Designing a nanobody against a glycerophosphodiester phosphodiesterase

The target is a glycerophosphodiester phosphodiesterase from Bacillales, possibly just one domain of the enzyme. The site is made mostly of loops, with parts of the adjoining strands and helices.

Target sequence: MEQLVLDMVKKKGMQEQVFITSFDHYCLERVRQLDDTIGLGLINIGASPAFFPFAKEIHCGYMSIEHQHITEPFIHRCAEEGIQLISWTVNQESDMKLAAQYPSLLICTNELELWAKVSGQNG

Starting nanobody (VHH): QVQLVESGGGLVQPGRSLRLSCAASGYTLKYHSVAWYRQAPGKQRELVASIYIGGGTDYADSVKGRFTISRDNGKNTVYLQMNSLKPEDTAVYYCNVPGNAYWGQGTQVTVSS

Computed backbone of the complex, before any changes:
């Protein structure tokens, strides 16, 4: 399965526009063994400092963590390690206001108009 | 992996300014967070400044107020404006994006009398 996905991404010339995310961290290892260029994202509910050595080993540039488990130390460490942190699924205005305090934090949301208002990104 | 090219370094006196450029070909920088790092001889590479997809920025405490990161999406380039340079800023400067294992050659900044 991993090789078929990689072949499709390469056939369409999209290697720079996509990254592959998974809750199955062994899947991320297999993808990296097959391709050293595609972007990888680690998905998990909990945030763990143990993810950083793993991410470094496989050159994983993204972490997607459930918003209630993201702490300020984790946000700062992601920034220091050059990892893009993604918070999901942020749908409540109060959680959006908290997330907007951190310029390094991206969110995944079903409420894009509310996010644009809260974040000032009416582009 | 992405190949980034750093430029704009040089030898300058303390208190002077330099502007570094980070360019990529075949890779659109506006869709990514971009960061500048530096590495002095015998030291680990350290984060200097970041610019995020939404336009927000962060800076290391040692450069805050003196360095400004910016991007020009029309030129597919990210800049580091370095003002009030100090001898401690002497290093090779690199830019990179999340998850990219391939570092460019960097650009040397030397601040010396």
């Amino acid at each position: 399965m991993e090789q078929l996905v990689l072949d499709m991404v390469k056939k369409k010339g999209m290697q720079e526009q996509v990254f592959i995310t998974s809750f199955d961290h062994y899947c991320l290892e297999r993808v990296r063994q097959l391709d050293d260029t595609i972007g990888l994202g680690l998905i998990n509910i909990g945030a763990s400092p143990a993810f950083f050595p793993f991410a470094k080993e496989i050159h994983c540039g993204y972490m997607s963590i459930e918003h209630q488990h993201i702490t300020e130390p984790f946000i700062h460490r992601c920034a220091e390690e050059g990892i893009q942190l993604i918070s999901w699924t942020v749908n409540q205005e109060s959680d959006m206001k908290l997330a907007a305090q951190y310029p390094s934090l991206l969110i995944c949301t079903n409420e894009l108009e509310l996010w644009a208002k809260v974040s000032g990104q009416n582009g | 992996q992405v190949q980034l090219v750093e430029s704009g370094g040089g030898l300058v006196q303390p208190g002077r300014s330099l502007r570094l450029s980070c360019a990529a070909s075949g890779y659109t920088l506006k869709y990514h967070s971009v960061a500048w790092y530096r590495q002095a001889p015998g030291k680990q590479r350290e984060l200097v400044a970041s610019i995020y997809i939404g336009g927000g920025t962060d800076y290391a405490d040692s450069v805050k107020g003196r360095f400004t990161i910016s991007r020009d999406n029309g030129k597919n380039t990210v800049y580091l404006q370095m003002n009030s340079l100090k001898p401690e800023d002497t290093a090779v400067y690199y830019c990179n994006v999340p998850g990219n294992a391939y570092w460019g050659q960097g650009t040397q900044v030397t601040v010396s009398s």

The site includes target His59 and Gly61, the stretch from Ala79 to Gln84, and loops carrying Glu16, Asp36, Pro103 and Ser104. Numbering runs sequentially along each chain, without an antibody scheme. Every structure and outcome here comes from computation, and none from a laboratory measurement. Each mutant is made from the best design so far, called the reference, and its mutations are kept only if it comes out ahead.

1. What do Tyr27His and Ser33Arg do together in CDR1? Binder Tyr27 rests against target Glu16, and Ser33 hydrogen-bonds to target Gln84. The mutant comes out far behind in the prediction, with no reliable placement on the target. Arginine may be too long for the space beside Gln84, though either mutation could be responsible.

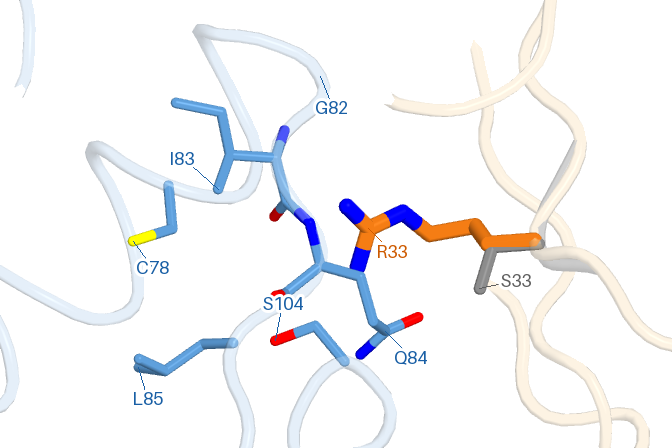
Ser33Arg is overlaid on the reference pose near target Gly82, Ile83 and Gln84, with the old side chain gray, the new one orange and target residues blue. Each close-up shows one of several predicted models, with close polar atoms joined by dashes; some don't hold up in repeat predictions, and the text doesn't count them.

2. How does Tyr52Met fare in CDR2, where the tyrosine lies against target Pro103 and Ser104? It falls behind the reference. Its pose is uncertain, but a flexible methionine plausibly covers proline less well than a flat aromatic ring does.

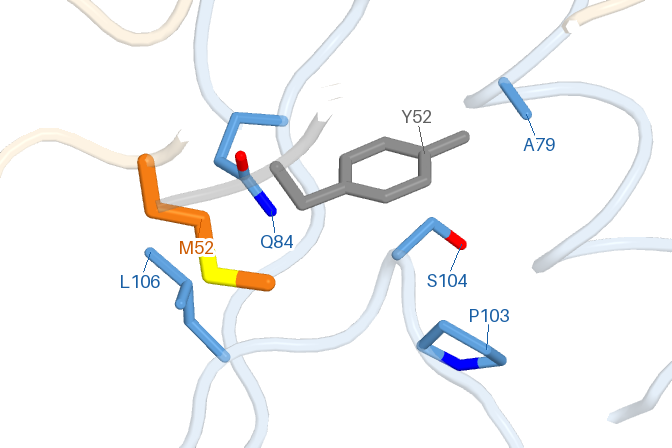
Tyr52Met is shown with target Pro103, Ser104 and Leu106.

3. What follows from pairing Tyr27Ile with Gly99Lys? Tyr27 contacts target Glu16, while Gly99 in CDR3 grazes target His59, Cys60, Gly61 and Gly82. The prediction puts the pair far behind. No dependable complex emerges; lysine may crowd the CDR3 contact, and losing the tyrosine could also matter.

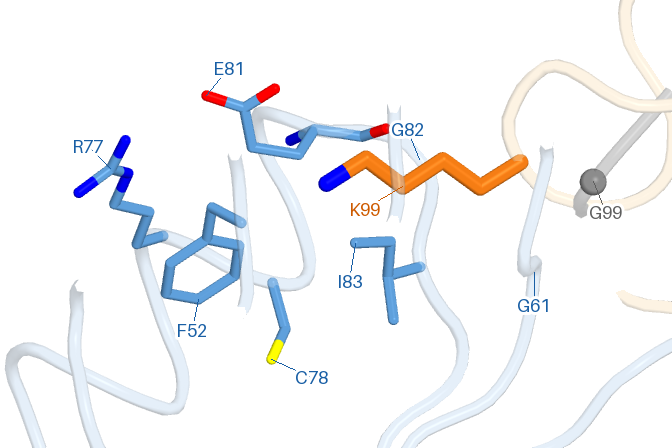
Gly99Lys is overlaid on the reference pose near target Gly61, Glu81 and Gly82.

4. What happens with Gly54Lys, at a CDR2 position that has no consistent contact with the target? This mutant comes out behind. It cannot be placed with confidence, and the contacts do not explain the loss.

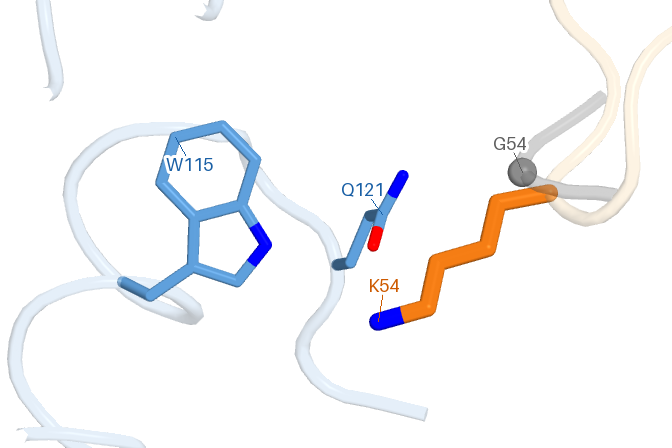
Gly54Lys is overlaid on the reference pose with target Trp115 and Gln121.

5. How does Tyr52Leu compare, putting a branched side chain in place of the ring on target Pro103 and Ser104? It trails in the prediction and has no clear pose. Since methionine also loses here, hydrophobicity alone seems insufficient, and the ring or its hydroxyl probably contributes.

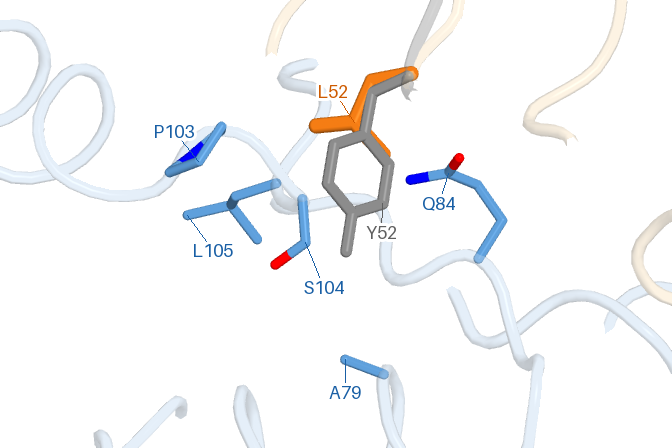
Tyr52Leu is overlaid on the reference pose beside target Pro103 and Ser104.

6. What does Gly99Tyr do alone, where glycine skims target His59 to Gly61 and Gly82? The mutant lands far behind, without a trustworthy pose. CDR3 may pass too close to the target to admit a ring, or may need a backbone shape that glycine adopts easily.

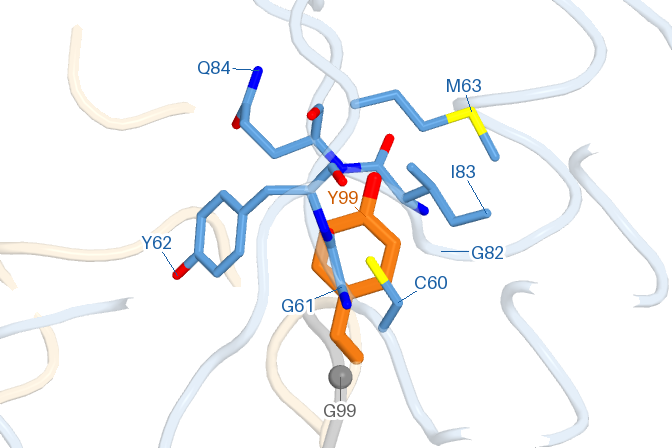
Gly99Tyr is overlaid on the reference pose among target Gly61, Tyr62 and Gly82.

7. What comes of Gly26Arg with Pro98Phe? Gly26 in CDR1 only brushes target Glu16, and Pro98 in CDR3 sits against target Gly61 and Gln84. The pair comes out ahead in the prediction and becomes the reference. Arg26 now leans on Glu16, and Phe98 covers target Gly82, Ile83 and Gln84. Binder Tyr102 adds packing against target Asp36, while binder Gln1 leaves target Thr37. Both the complementary charge and the broad ring could help, and their effects cannot be separated.

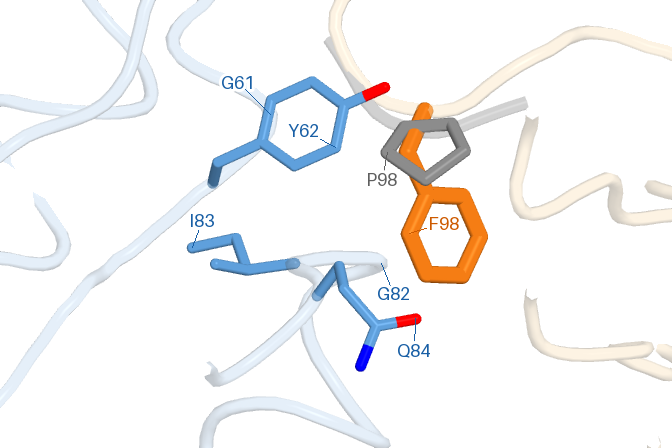
Pro98Phe is shown with target Gly61, Gly82, Ile83 and Gln84.

8. Where do Ile53Arg and Phe98Asp leave the design? Ile53 in CDR2 lightly touches target Tyr62, Gln84 and Leu106, and Phe98 lies across target Gly82 to Gln84. They leave it far behind, with its placement unresolved. Either new charge may be costly to bury where a hydrophobic side chain sat.

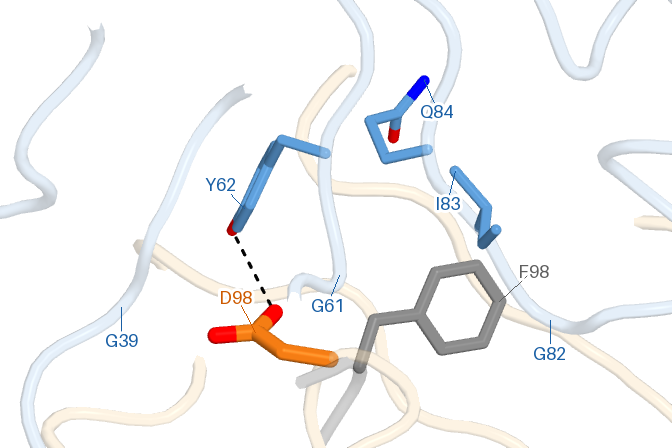
Phe98Asp is shown with target Tyr62, Gly82, Ile83 and Gln84.

9. What about the neutral, polar pair Tyr52Thr and Phe98Gln? In the reference, Tyr52 meets target Ser104, and Phe98 meets target Gly82 to Gln84. This mutant finishes far behind in the prediction. No convincing pose is found, perhaps because removing both rings takes away too much packing surface.

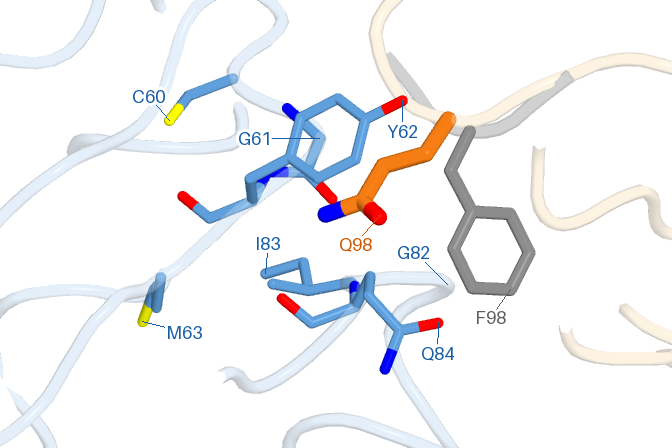
Phe98Gln is overlaid on the reference pose near target Gly61, Gly82 and Gln84.

10. What is the effect of Ser33Thr, which adds a methyl group to the serine that hydrogen-bonds with target Gln84? The mutant drops far behind and lacks a reliable pose. Threonine keeps a hydroxyl, so the methyl may be disturbing the geometry of that bond in this reference.

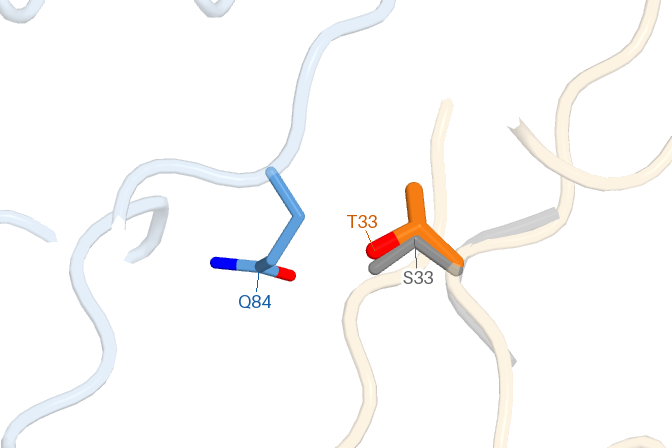
Ser33Thr is overlaid on the reference pose beside target Gln84.

11. How do Ser33Tyr and Gly56Asp perform? Ser33 bonds to target Gln84, and Gly56 in CDR2 just reaches target Pro103. The prediction places them far behind, with no settled complex. Crowding at position 33 would agree with the earlier mutants there, although the added charge may contribute.

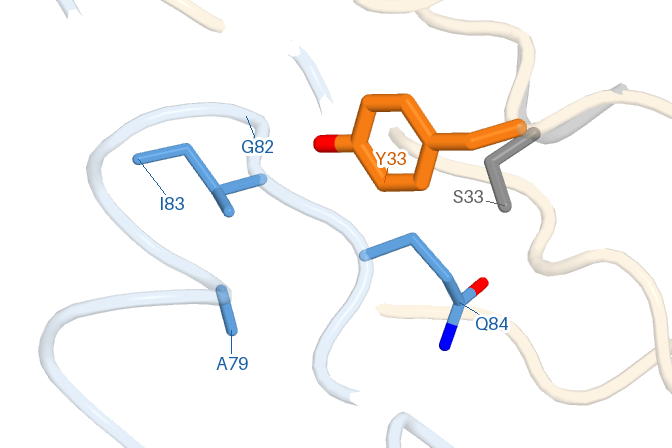
Ser33Tyr is overlaid on the reference pose near target Ala79, Gly82 and Gln84.

12. What happens when CDR3 takes Phe98Met and Gly99Ile? Phe98 covers target Gly82 to Gln84, and Gly99 grazes target Arg32 and His59 to Gly61. The result is far behind the reference. The pose is uncertain, but the branched isoleucine may obstruct the loop while methionine gives up the ring's flat face.

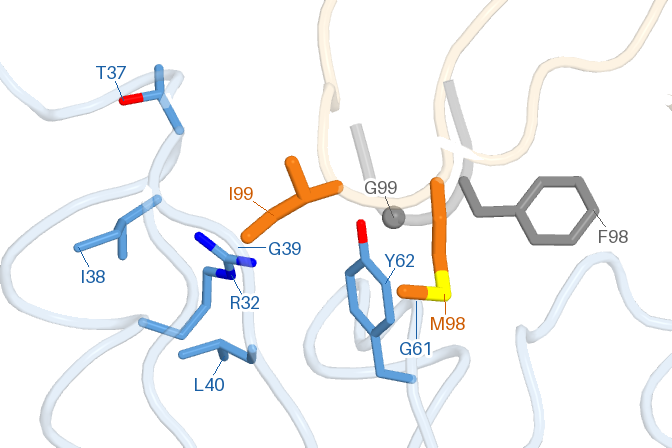
Phe98Met and Gly99Ile are overlaid on the reference pose near target Arg32, Gly61 and Tyr62.

13. And Phe98Tyr with Gly99Asn, altering the same ring on target Gly82 to Gln84 and the same glycine near target Gly61? This pair comes out far behind, and its placement is unreliable. Because an aromatic ring remains, suspicion falls on losing glycine, but the added hydroxyl cannot be ruled out.

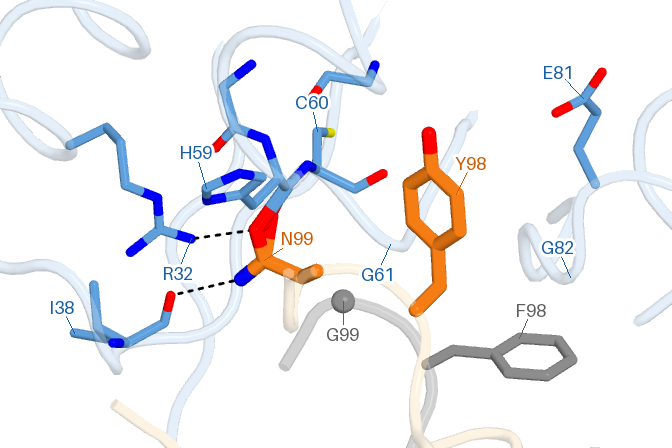
Phe98Tyr and Gly99Asn are shown with target Arg32, His59, Gly61 and Gly82.

14. What does Ala101Ser do in CDR3, where alanine rests on target His59? It moves ahead in the prediction and becomes the reference. Ser101 stays against His59, hydrogen-bonds to it through its own backbone, and also bonds to the backbone of target His59 and Gly61. The nanobody shifts, so that its framework Tyr37 meets target Glu80 and hydrogen-bonds to the backbone of target Ala79 and Gly82. Binder Ser33 loses its bond to target Gln84, and binder Phe98 and Tyr102 lose packing on target Ile83 and Asp36, respectively. The new pose, with its bonds to exposed backbone, probably outweighs those losses.

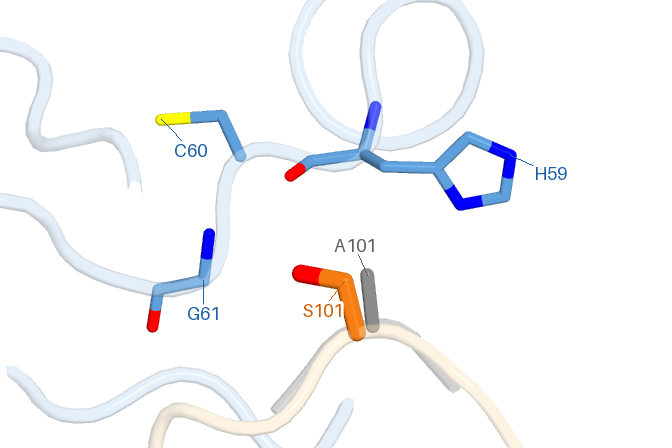
Ala101Ser is shown by target His59, Cys60 and Gly61, with the old binder overlaid on the new pose.

15. How do Asn100Ser and Tyr102Ser fare in CDR3? Asn100 brushes target Gly82, while Tyr102 lies on target His59 and hydrogen-bonds to the backbone of target Asp36. The mutant comes out behind. Neither serine keeps a steady contact, and the pose shifts, breaking binder Tyr37's contacts. Binder Tyr27, Ser33 and Phe98 return to target Glu16, Gln84 and Ile83, respectively. Losing Tyr102 seems the likelier cause, though it is not tested alone.

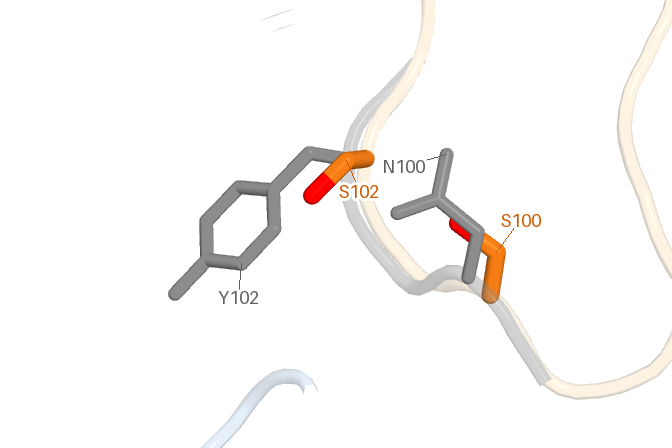
Asn100Ser and Tyr102Ser are shown with the old binder overlaid on the new pose and no target residue close enough to draw.

16. What do Ser33Thr and Ser101Gly do together? Ser33 now only grazes target Pro103, whereas Ser101 bonds to target His59 and Gly61. The prediction puts this mutant ahead, making it the reference. Gly101 keeps the backbone hydrogen bond to His59, and Thr33 lightly touches target Gln84. Binder Phe98 trades target Ser104 for Ile83, and binder Tyr102 gains target Arg32. A close backbone approach at 101 may matter more than a hydroxyl. Threonine, costly earlier, is perhaps tolerated because position 33 no longer bonds to Gln84, but neither mutation can be credited alone.

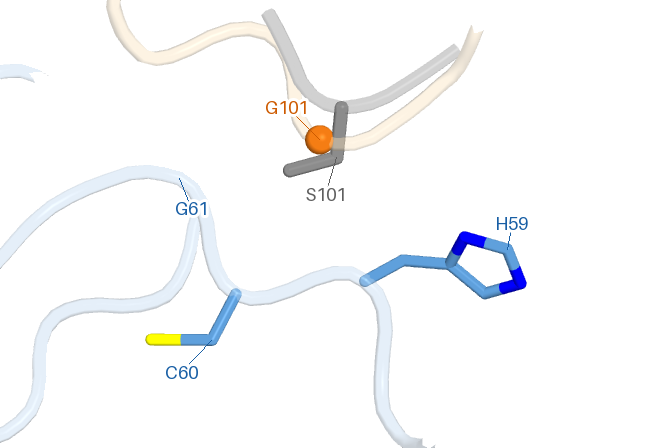
Ser101Gly is shown with target His59, Cys60 and Gly61.

17. What follows from Gly101Lys, at the glycine whose backbone bonds to target His59? The mutant falls far behind in the prediction. Lys101 contacts target His59 and Asp36 and forms a salt bridge with the latter, but the backbone bond is gone and the pose shifts. Binder Tyr27 and His32 engage target Glu16, and binder Thr33 bonds to target Gln84, while binder Tyr37 loses its contacts. The long side chain apparently displaces an arrangement worth more than the salt bridge.

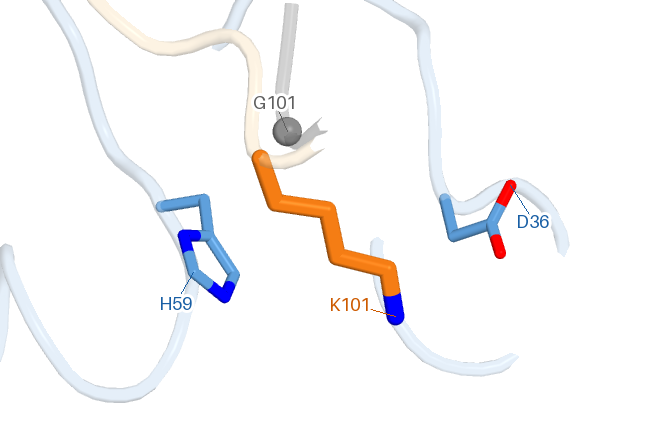
Gly101Lys is shown by target Asp36 and His59, with the old binder overlaid on the new pose.

18. How does Phe98Leu with Gly99Asn compare? Phe98 spans target Ala79 and Gly82 to Gln84, and Gly99 now shares a backbone-to-backbone hydrogen bond with Gly82. The pair comes out far behind, with no dependable pose. Leucine offers less surface, and asparagine may hinder the close approach that glycine allows.

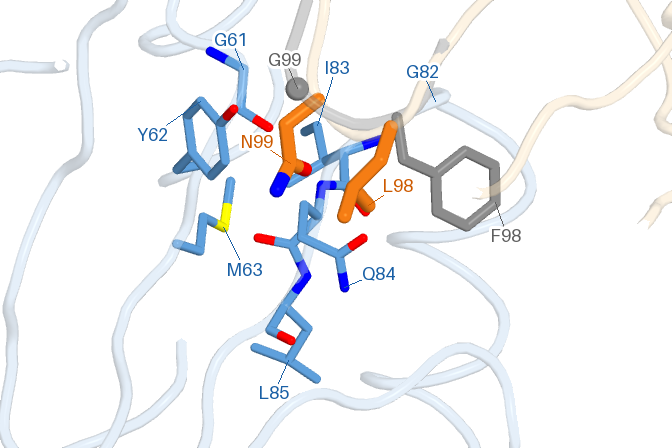
Phe98Leu and Gly99Asn are overlaid on the reference pose near target Gly61, Gly82, Ile83 and Gln84.

The best design overall is mutant 16, which differs from the start by Gly26Arg, Ser33Thr, Pro98Phe and Ala101Gly. It comes out far ahead of the starting nanobody in the prediction, and its interface is modelled with confidence.

Final sequence: QVQLVESGGGLVQPGRSLRLSCAASRYTLKYHTVAWYRQAPGKQRELVASIYIGGGTDYADSVKGRFTISRDNGKNTVYLQMNSLKPEDTAVYYCNVFGNGYWGQGTQVTVSS

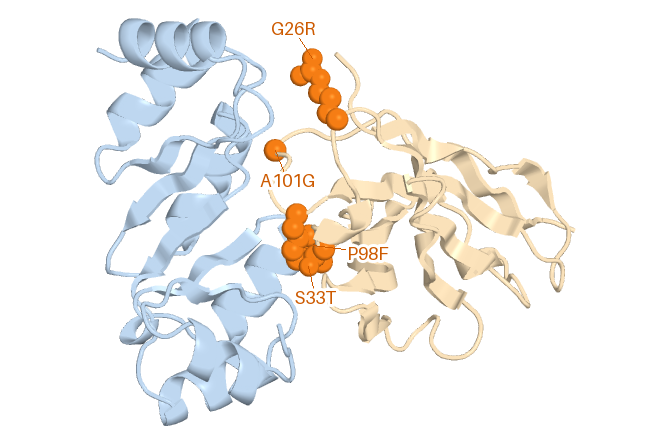
The final complex is shown with the target pale blue, the binder pale orange and the side chains that differ from the start as orange spheres.

Against this target, the predictions favor a CDR3 that sets aromatic rings beside very small residues. Binder Phe98 covers target Ala79 and Gly82 to Gln84, and binder Tyr102 lies against target Arg32, Asp36 and His59. Between them, glycine at 99 and glycine or serine at 101 let the binder's backbone hydrogen-bond to target Gly82 and His59.

Around that core, the favored design has Tyr52 on target Pro103 and Ser104, and Arg26 in a salt bridge with target Glu16. The framework takes part too, although no mutation tests it: Tyr37 bonds to the backbone of target Ala79 and Gly82, Leu47 rests on Ala79, and Gln1 touches target Thr37.

The predictions disfavor methionine or leucine at binder position 52 and lysine at 54 or 101. Every mutant that replaces Phe98, Gly99 or Tyr102, or puts a large residue at 33, also falls behind, though most of that evidence comes from paired mutations. Position 33 appears to need a small side chain, with threonine tolerated only in the pose that brings Tyr37 onto the target.